# Fitting a minibinder to a ribosome hibernation promoting factor

This site on the ribosome hibernation promoting factor from Campylobacterales posed a problem of mixed chemistry. Its aromatic residues Y19 and F76 lay among charged ones, including D15, K22, E74 and D80, so a partner had to cover greasy surface without stranding polar groups.

Target sequence: MNYSIVGRHIDLDRDIRSYIEKSIEGLTKYQLDLISIKVILSSDEKKKYKRVAVELIINIAHKNSIVIKQKEKELFNAIDSAFSKADSVLRKEHEKMKSHRKEGLEETTYKYITANDEEKEVEDEIIPQELELYKPMEVAEALERLKEGDKQFYVFYDHDEKMRVIYKISDNKYGLY

Starting binder, a 69-residue design with three helices: MSRDEILLELFRALPKMSLEELEKMLKDAEKELEKNKGDPEEAAFLRSVIRPIKFAIDDKKKEEAKKAQ

Modelled complex:
Amino acid sequence: MNYSIVGRHIDLDRDIRSYIEKSIEGLTKYQLDLISIKVILSSDEKKKYKRVAVELIINIAHKNSIVIKQKEKELFNAIDSAFSKADSVLRKEHEKMKSHRKEGLEETTYKYITANDEEKEVEDEIIPQELELYKPMEVAEALERLKEGDKQFYVFYDHDEKMRVIYKISDNKYGLY
Amino acid sequence: MSRDEILLELFRALPKMSLEELEKMLKDAEKELEKNKGDPEEAAFLRSVIRPIKFAIDDKKKEEAKKAQ
Repeated sequence: MNYSIVGRHIDLDRDIRSYIEKSIEGLTKYQLDLISIKVILSSDEKKKYKRVAVELIINIAHKNSIVIKQKEKELFNAIDSAFSKADSVLRKEHEKMKSHRKEGLEETTYKYITANDEEKEVEDEIIPQELELYKPMEVAEALERLKEGDKQFYVFYDHDEKMRVIYKISDNKYGLY
Repeated sequence: MSRDEILLELFRALPKMSLEELEKMLKDAEKELEKNKGDPEEAAFLRSVIRPIKFAIDDKKKEEAKKAQ
């Protein structure tokens, strides 16, 4: 299987490219005779809020191409959303191959897939849960909570009400974001 | 620092962790996702945290399988 990863107005360093490559590899598990996967990432640099678009073009032997597009505020969210949709589509294709059905399933039913995501997985209902009135927390306090628990990372809100993560690197080293 | 930068640094740190540590981190992340399902942006971020952890776990399992050969 061949693949390509193209960035348009987005710098794809080695780590980002590696992440996308692992995501592509995860799609091969469905045994669908994938010919190629093209991943095109683009940023709309003219807009202030800069959105990231990820387009996947998946070619399967003897089938029409599957095209998936996702657009999100953040690069990793766009990548993950696109590949989650691809995974869902390919899983359904794999299940159809195990079916006895023929004929009518092969015609044009595959050309429509442009996802804006309307996602199909599980539609979660929003259940507001504001009962945890946690104060904003200093980094030092978050570190102590990480050390007291049996956790490898701890999520907290700082005094700017931004979600931050502190995590264990080794016995005496911790990363903070 | 942006969330994308946070996720890149996490992705870089995961290969240094043991399988046992990664599996615990995955459980913790999934628990946090459940707490935050009511906030779409936080849930999306947490899903982006979970995914590379799963990649790292898969890599560690492949390494263990090779050592057993």

All structures and binding effects here came from prediction, not measurement. Each step began from the reference, the best design so far. Swapped residues are the binder's, and their contact partners are the target's.

## 1. E9→I/D59→W

E9, in helix 1, hydrogen-bonded to Y177, and D59, in helix 3, formed a salt bridge with K22. Carrying E9→I/D59→W, the binder was probably far weaker than the reference. The model could not place it reliably, perhaps because two polar pairings had gone at once.

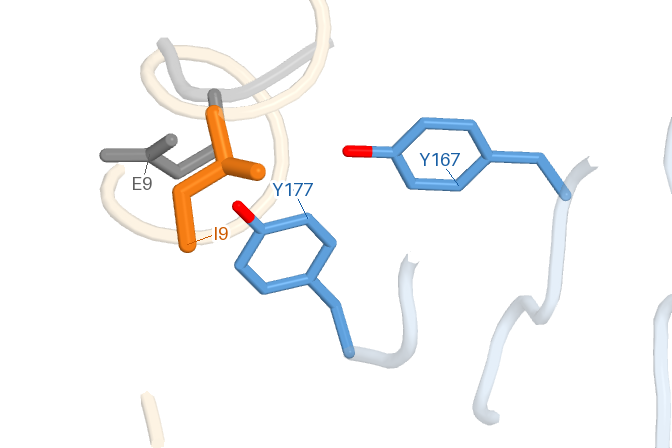
E9→I, laid onto the earlier pose near Y167 and Y177, with the old side chain gray, the new one orange and target residues blue. These views use one predicted model apiece and draw its polar contacts as dashes; the text goes by what most predictions agree on, which may be fewer bonds.

## 2. F11→W

F11, in helix 1, rested against D15 and Y19. The F11→W mutation greatly boosted predicted affinity and entered the reference. In a shifted pose, tryptophan also reached S18 and K22, hydrogen-bonding to S18 and the D15 backbone, while helix 1 let go of Y177. A larger ring with an NH donor apparently suited this partly polar surface.

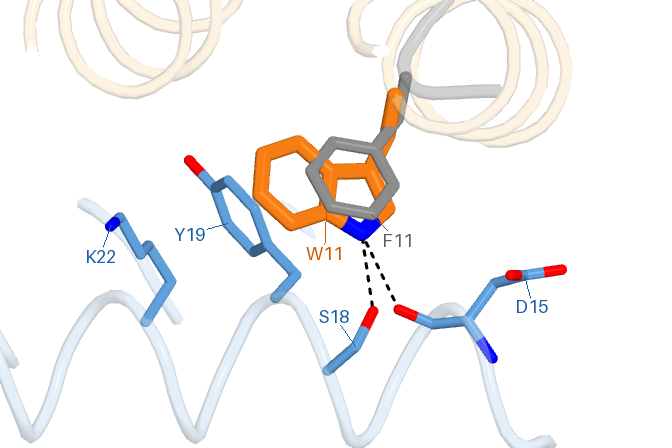
F11→W with target D15, S18, Y19 and K22.

## 3. S48→G/P52→A

In helix 3, S48 hydrogen-bonded to D80 and P52 leaned on Y19. In this binder, S48→G/P52→A boosted predicted binding, and both swaps were kept. The new residues only grazed the target, but the pose moved: binder L8 reached I16, and binder R3 and D58 paired with E74 and K22. Smaller side chains, or a helix relieved of proline, may have allowed better seating.

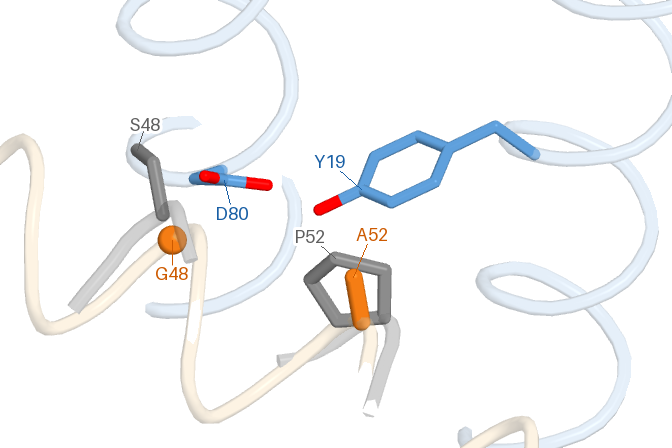
S48→G/P52→A near target Y19 and D80, with the old binder laid onto the new pose.

## 4. P40→R

P40, early in helix 3, had no lasting partner. The P40→R change seemed to do nothing for predicted binding, so the reference stood. Although the pose shifted, arginine found no stable contact either.

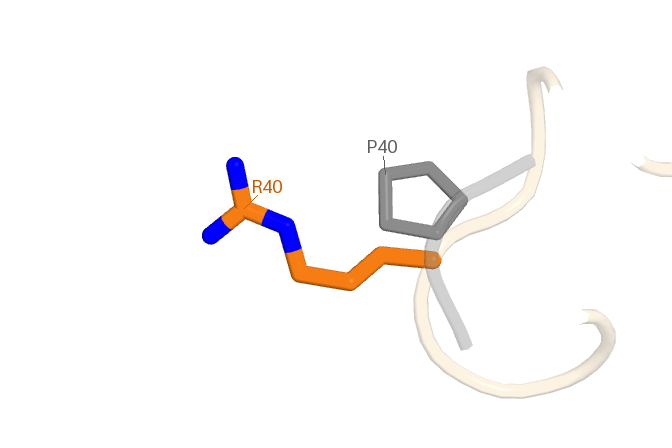
P40→R, with no target residue close enough to draw.

## 5. N36→V/R51→Q

N36, in helix 2, made no regular contact, whereas R51, in helix 3, hydrogen-bonded to Y19 and S23 and paired with D80. Due to N36→V/R51→Q, the modelled interaction was undermined. Valine merely brushed Y134, and glutamine touched D80 without arginine's polar network. Lost charge and reach at 51 were the likelier cause.

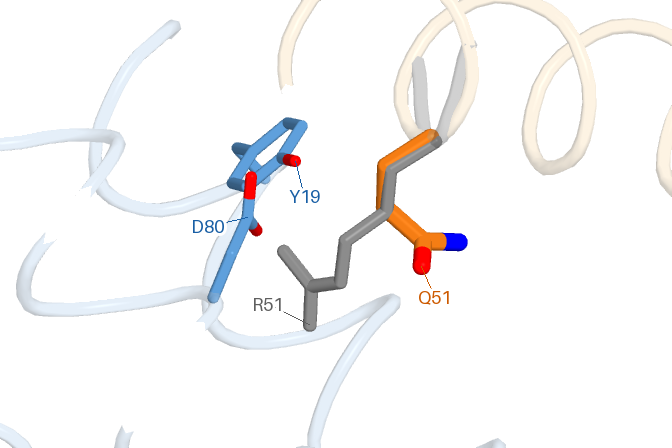
R51→Q near target Y19 and D80, with the old binder laid onto the new pose.

## 6. R3→Y/L7→F

In helix 1, R3 formed a salt bridge with E74 and L7 touched F76. Carrying R3→Y/L7→F, the binder formed a predicted interaction that roughly matched that of the reference, which stayed. Tyrosine lay against E74 and N77, and phenylalanine spanned Y19 and F76. Added packing may have offset the lost salt bridge.

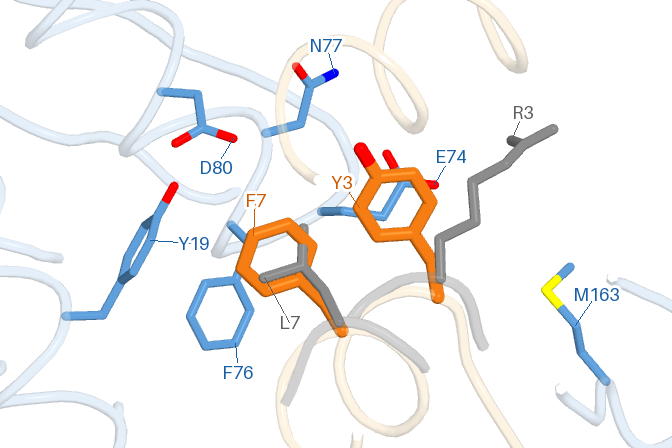
R3→Y/L7→F near target Y19, E74, F76, N77 and D80, with the old binder laid onto the new pose.

## 7. M1→I/M25→L

Neither M1, at the terminus, nor M25, in helix 2, consistently touched the target now. Carrying M1→I/M25→L, the binder was probably about as strong as the reference, and neither swap was kept. In an altered pose, isoleucine skimmed K151 and leucine met Y167 and Y177. These contacts with the target's C-terminal region apparently added little.

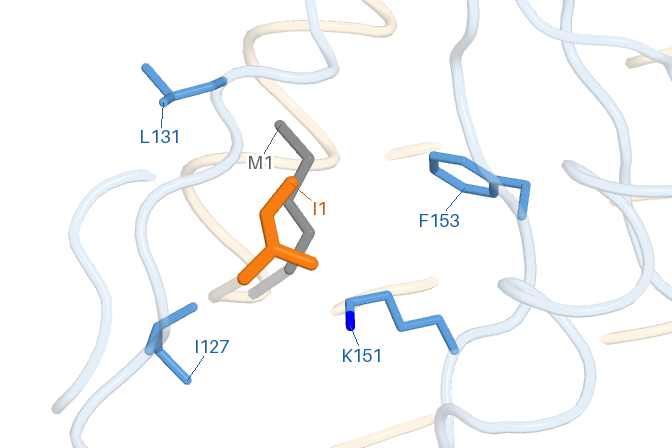
M1→I with target I127, L131, K151 and F153.

## 8. W11→F

W11 covered D15, S18, Y19 and K22 and hydrogen-bonded to S18 and the D15 backbone. The W11→F mutation compromised predicted affinity. Phenylalanine touched the same residues but lost the hydrogen bonds, and the shifted pose broke salt bridges to E74 and K22. This reversal suggested that the indole offered more than aromatic bulk.

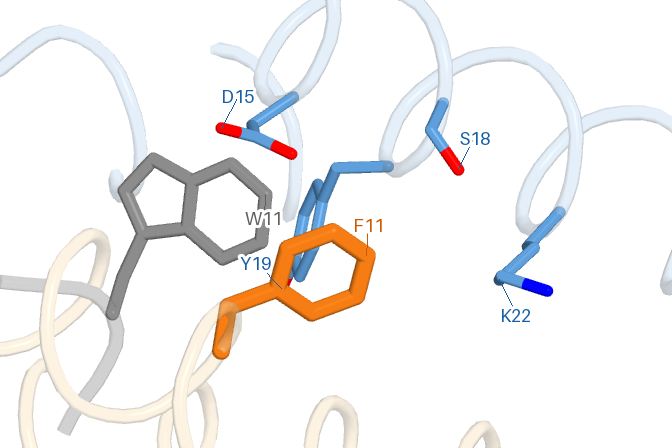
W11→F with target D15, S18, Y19 and K22.

## 9. E9→D/E32→N

E9 and helix 2's E32 had no dependable partners in the reference. In this binder, E9→D/E32→N did not appreciably alter predicted binding and was not retained. As the pose moved, aspartate met V155 and asparagine hydrogen-bonded to Q152 and the K168 backbone. Again, C-terminal contacts seemed to count for little.

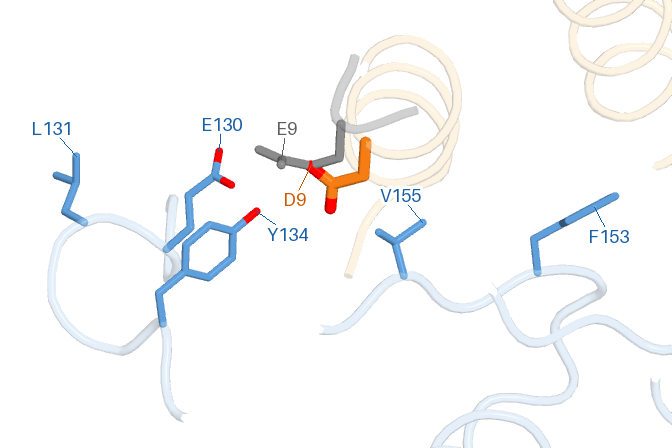
E9→D with target E130, L131, Y134, F153 and V155.

## 10. E21→Q/F55→H

E21, in helix 2, had no persistent contact, while F55, in helix 3, lay across Y19, K22 and S23. The E21→Q/F55→H change seemed to hurt predicted binding badly. Glutamine hydrogen-bonded to the K168 and I169 backbone, but histidine kept only K22, and binder R51 lost its bonds to Y19 and S23. A smaller, more polar ring probably covered this patch poorly.

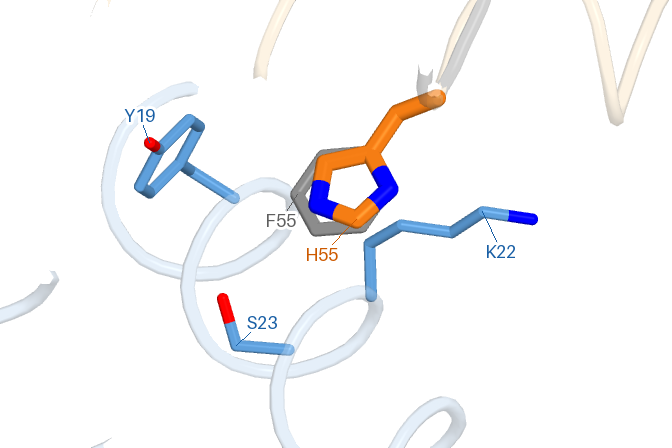
F55→H near target Y19, K22 and S23, with the old binder laid onto the new pose.

## 11. R12→K/F55→E

R12, in helix 1, paired with D13 and D15, and F55 covered Y19, K22 and S23. Due to R12→K/F55→E, the modelled interaction was severely undermined. No trustworthy pose emerged. Since lysine preserved the charge, I suspected chiefly the exchange of a hydrophobic ring for a carboxylate.

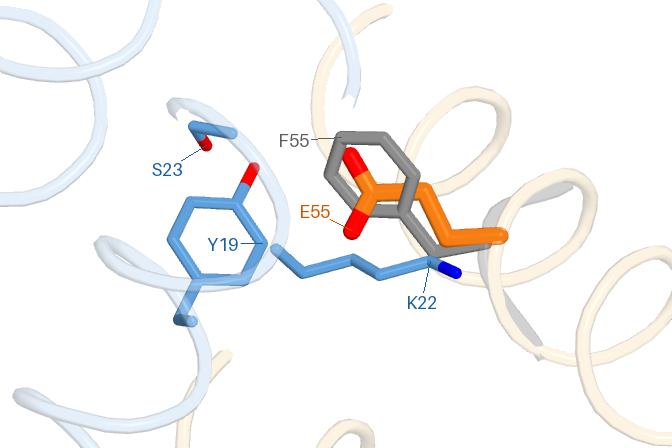
F55→E, laid onto the earlier pose near target Y19, K22 and S23.

## 12. L8→I/R12→E

L8, in helix 1, nestled against D15, I16 and F76, and R12 bridged to D13 and D15. Carrying L8→I/R12→E, the binder formed a far weaker predicted interaction than the reference. Its placement became uncertain. Glutamate would face two aspartates, a plausible repulsion, though isoleucine's branching might also have spoiled the fit.

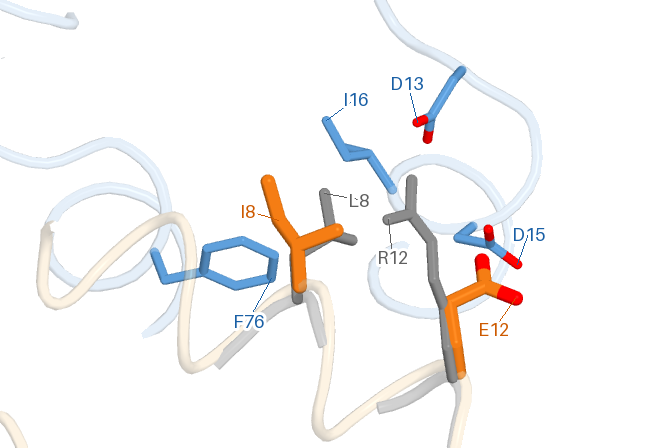
L8→I/R12→E, laid onto the earlier pose near target D13, D15, I16 and F76.

## 13. W11→V/N36→I

W11 stretched from D15 to K22, while N36 had no fixed partner. Carrying W11→V/N36→I, the binder was probably much weaker than the reference. Valine reached only Y19, isoleucine grazed E132, and binder L8 came away from D15 and I16. Losing both the indole's area and its donor seemed the best explanation.

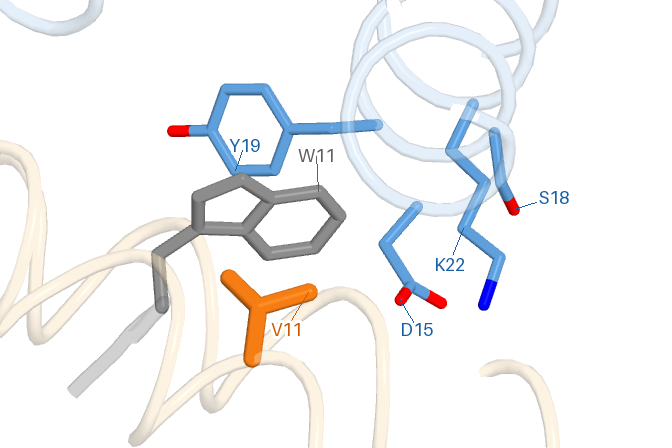
W11→V with target D15, S18, Y19 and K22.

## 14. L7→F/P40→R

L7 touched F76, and P40 still lacked a partner. The L7→F/P40→R mutations boosted predicted affinity, giving a new reference. Phenylalanine spanned Y19 and F76, and in the shifted pose arginine formed a salt bridge with E72. P40→R alone had been neutral, as had L7→F alongside R3→Y. The swaps may have cooperated, or R3→Y may have masked a benefit of the ring.

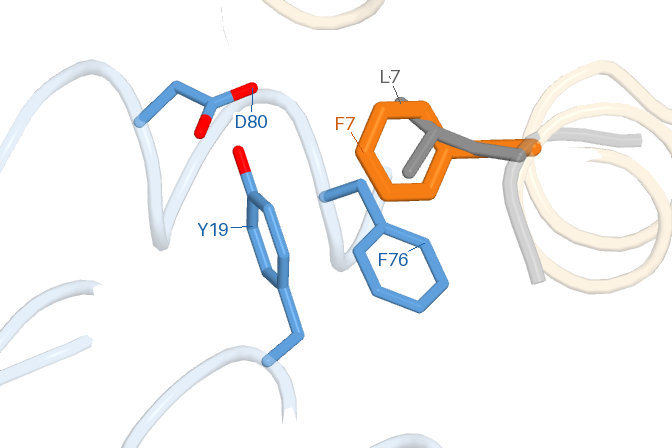
L7→F near target Y19, F76 and D80, with the old binder laid onto the new pose.

## 15. G48→H

G48 sat in light contact with Y19 and D80. In this binder, G48→H sharply reduced predicted binding. Histidine met F76 and hydrogen-bonded to N77 and D80, but binder R3 and D4 lost their hold on E74. Its bulk probably wedged the partners apart, outweighing the new bonds.

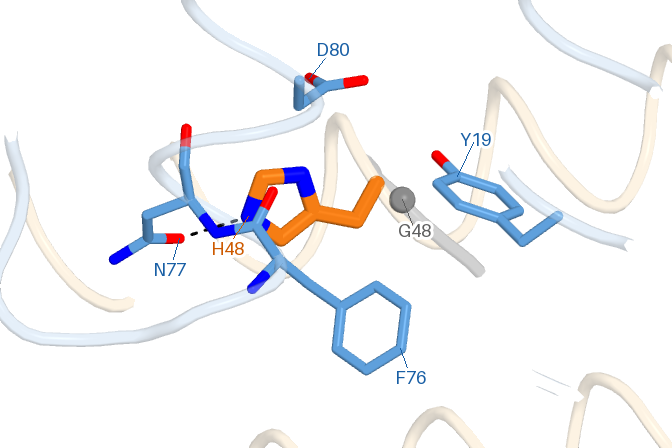
G48→H with target Y19, F76, N77 and D80.

## 16. F7→A/R51→Y

F7 joined Y19 and F76, while R51 tied together Y19, S23 and D80. The F7→A/R51→Y change seemed to hurt predicted binding severely. The model settled on no credible arrangement. Alanine presumably left a gap and tyrosine could not replace the salt bridge, but their shares were inseparable.

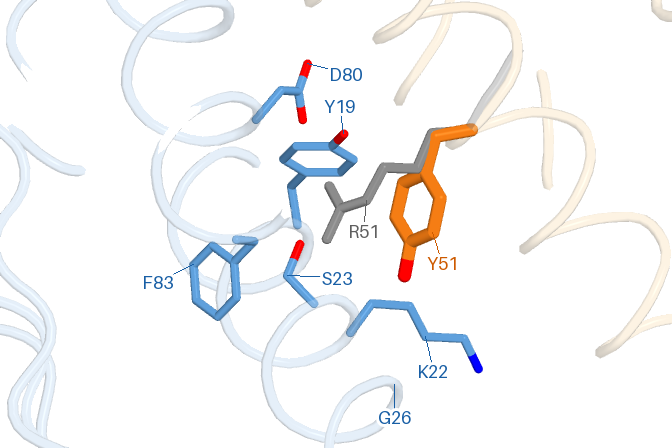
R51→Y, laid onto the earlier pose near target Y19, K22, S23, D80 and F83.

## 17. F7→L/W11→F

F7 and W11, a helical turn apart, both touched Y19, with F7 also on F76 and W11 bonded to D15 and S18. Due to F7→L/W11→F, the modelled interaction was greatly undermined. Both replacements kept the same neighbors, but the indole's hydrogen bonds vanished and the shifted pose parted binder R3 from E74. This echoed step 8, and the smaller leucine may have added to the cost.

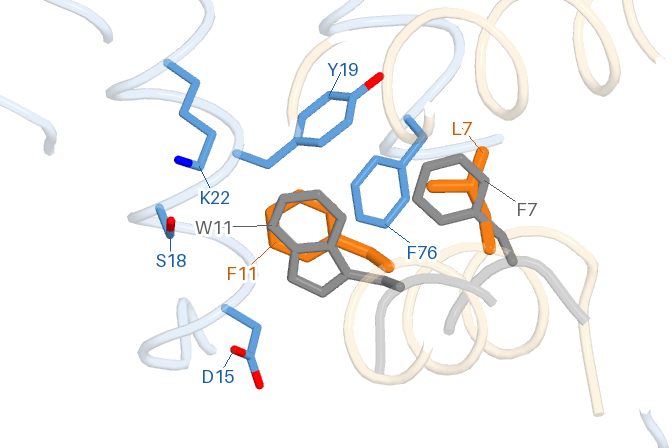
F7→L/W11→F near target D15, S18, Y19, K22 and F76, with the old binder laid onto the new pose.

## 18. K35→P/F55→Y

K35, in helix 2, had no steady partner, and F55 rested on Y19, K22 and S23. Carrying K35→P/F55→Y, the binder formed a weaker predicted interaction than the reference. The pose moved, proline stayed clear of the target, and tyrosine kept Y19 and K22 but lost S23. The hydroxyl may have fitted poorly, or proline may have disturbed its helix.

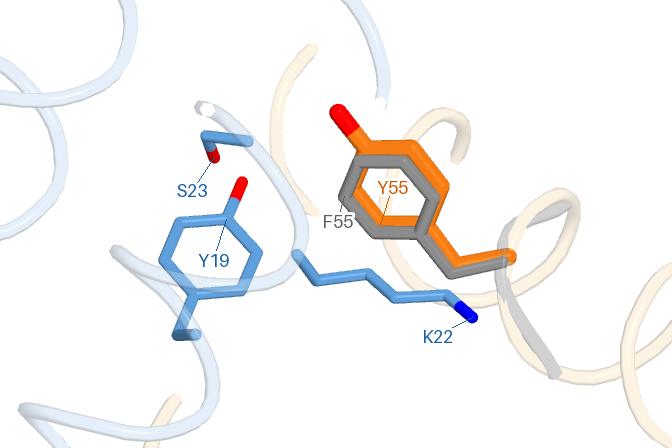
F55→Y near target Y19, K22 and S23, with the old binder laid onto the new pose.

## What this target wants from a binder

The best design came from step 14 and carried L7→F/F11→W/P40→R/S48→G/P52→A. It had a confidently modelled interface and was predicted to bind far better than the start.

Final binder: MSRDEIFLELWRALPKMSLEELEKMLKDAEKELEKNKGDREEAAFLRGVIRAIKFAIDDKKKEEAKKAQ

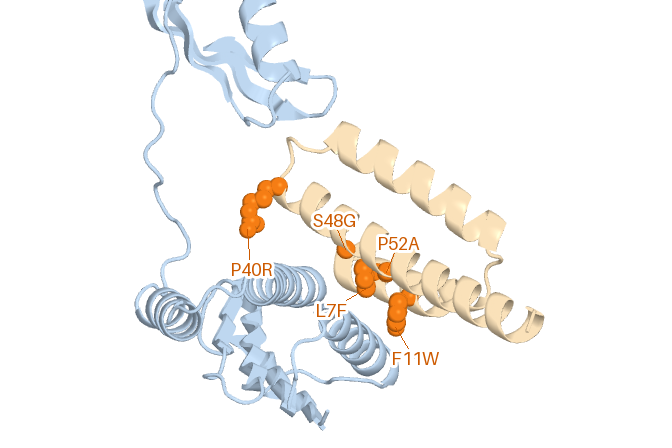
The final complex, with the target pale blue, the binder pale orange and side chains that differ from the start as orange spheres.

The predictions favored hydrophobic side chains from binder helices 1 and 3 gathered around the target's Y19 and F76. Tryptophan at binder position 11 had the clearest support, offering both a broad ring and hydrogen bonding. Phenylalanine at 7 and 55 and leucine at 8 completed the cluster, though these were only tested in paired swaps.

Around it, the favored design set binder arginines against target acids: R51 with D80, R12 with D15, R3 with E74 and R40 with E72. Binder D4 bonded to the L75 and F76 backbone, and binder D59 paired with K22. Small residues suited binder positions 48 and 52.

The predictions argued against bulk at binder position 48 or a smaller side chain at 11 and, less directly, against polar replacements at 55, an acid at 12 or losing arginine at 51. Extra contacts with the target's C-terminal region brought no evident predicted gain.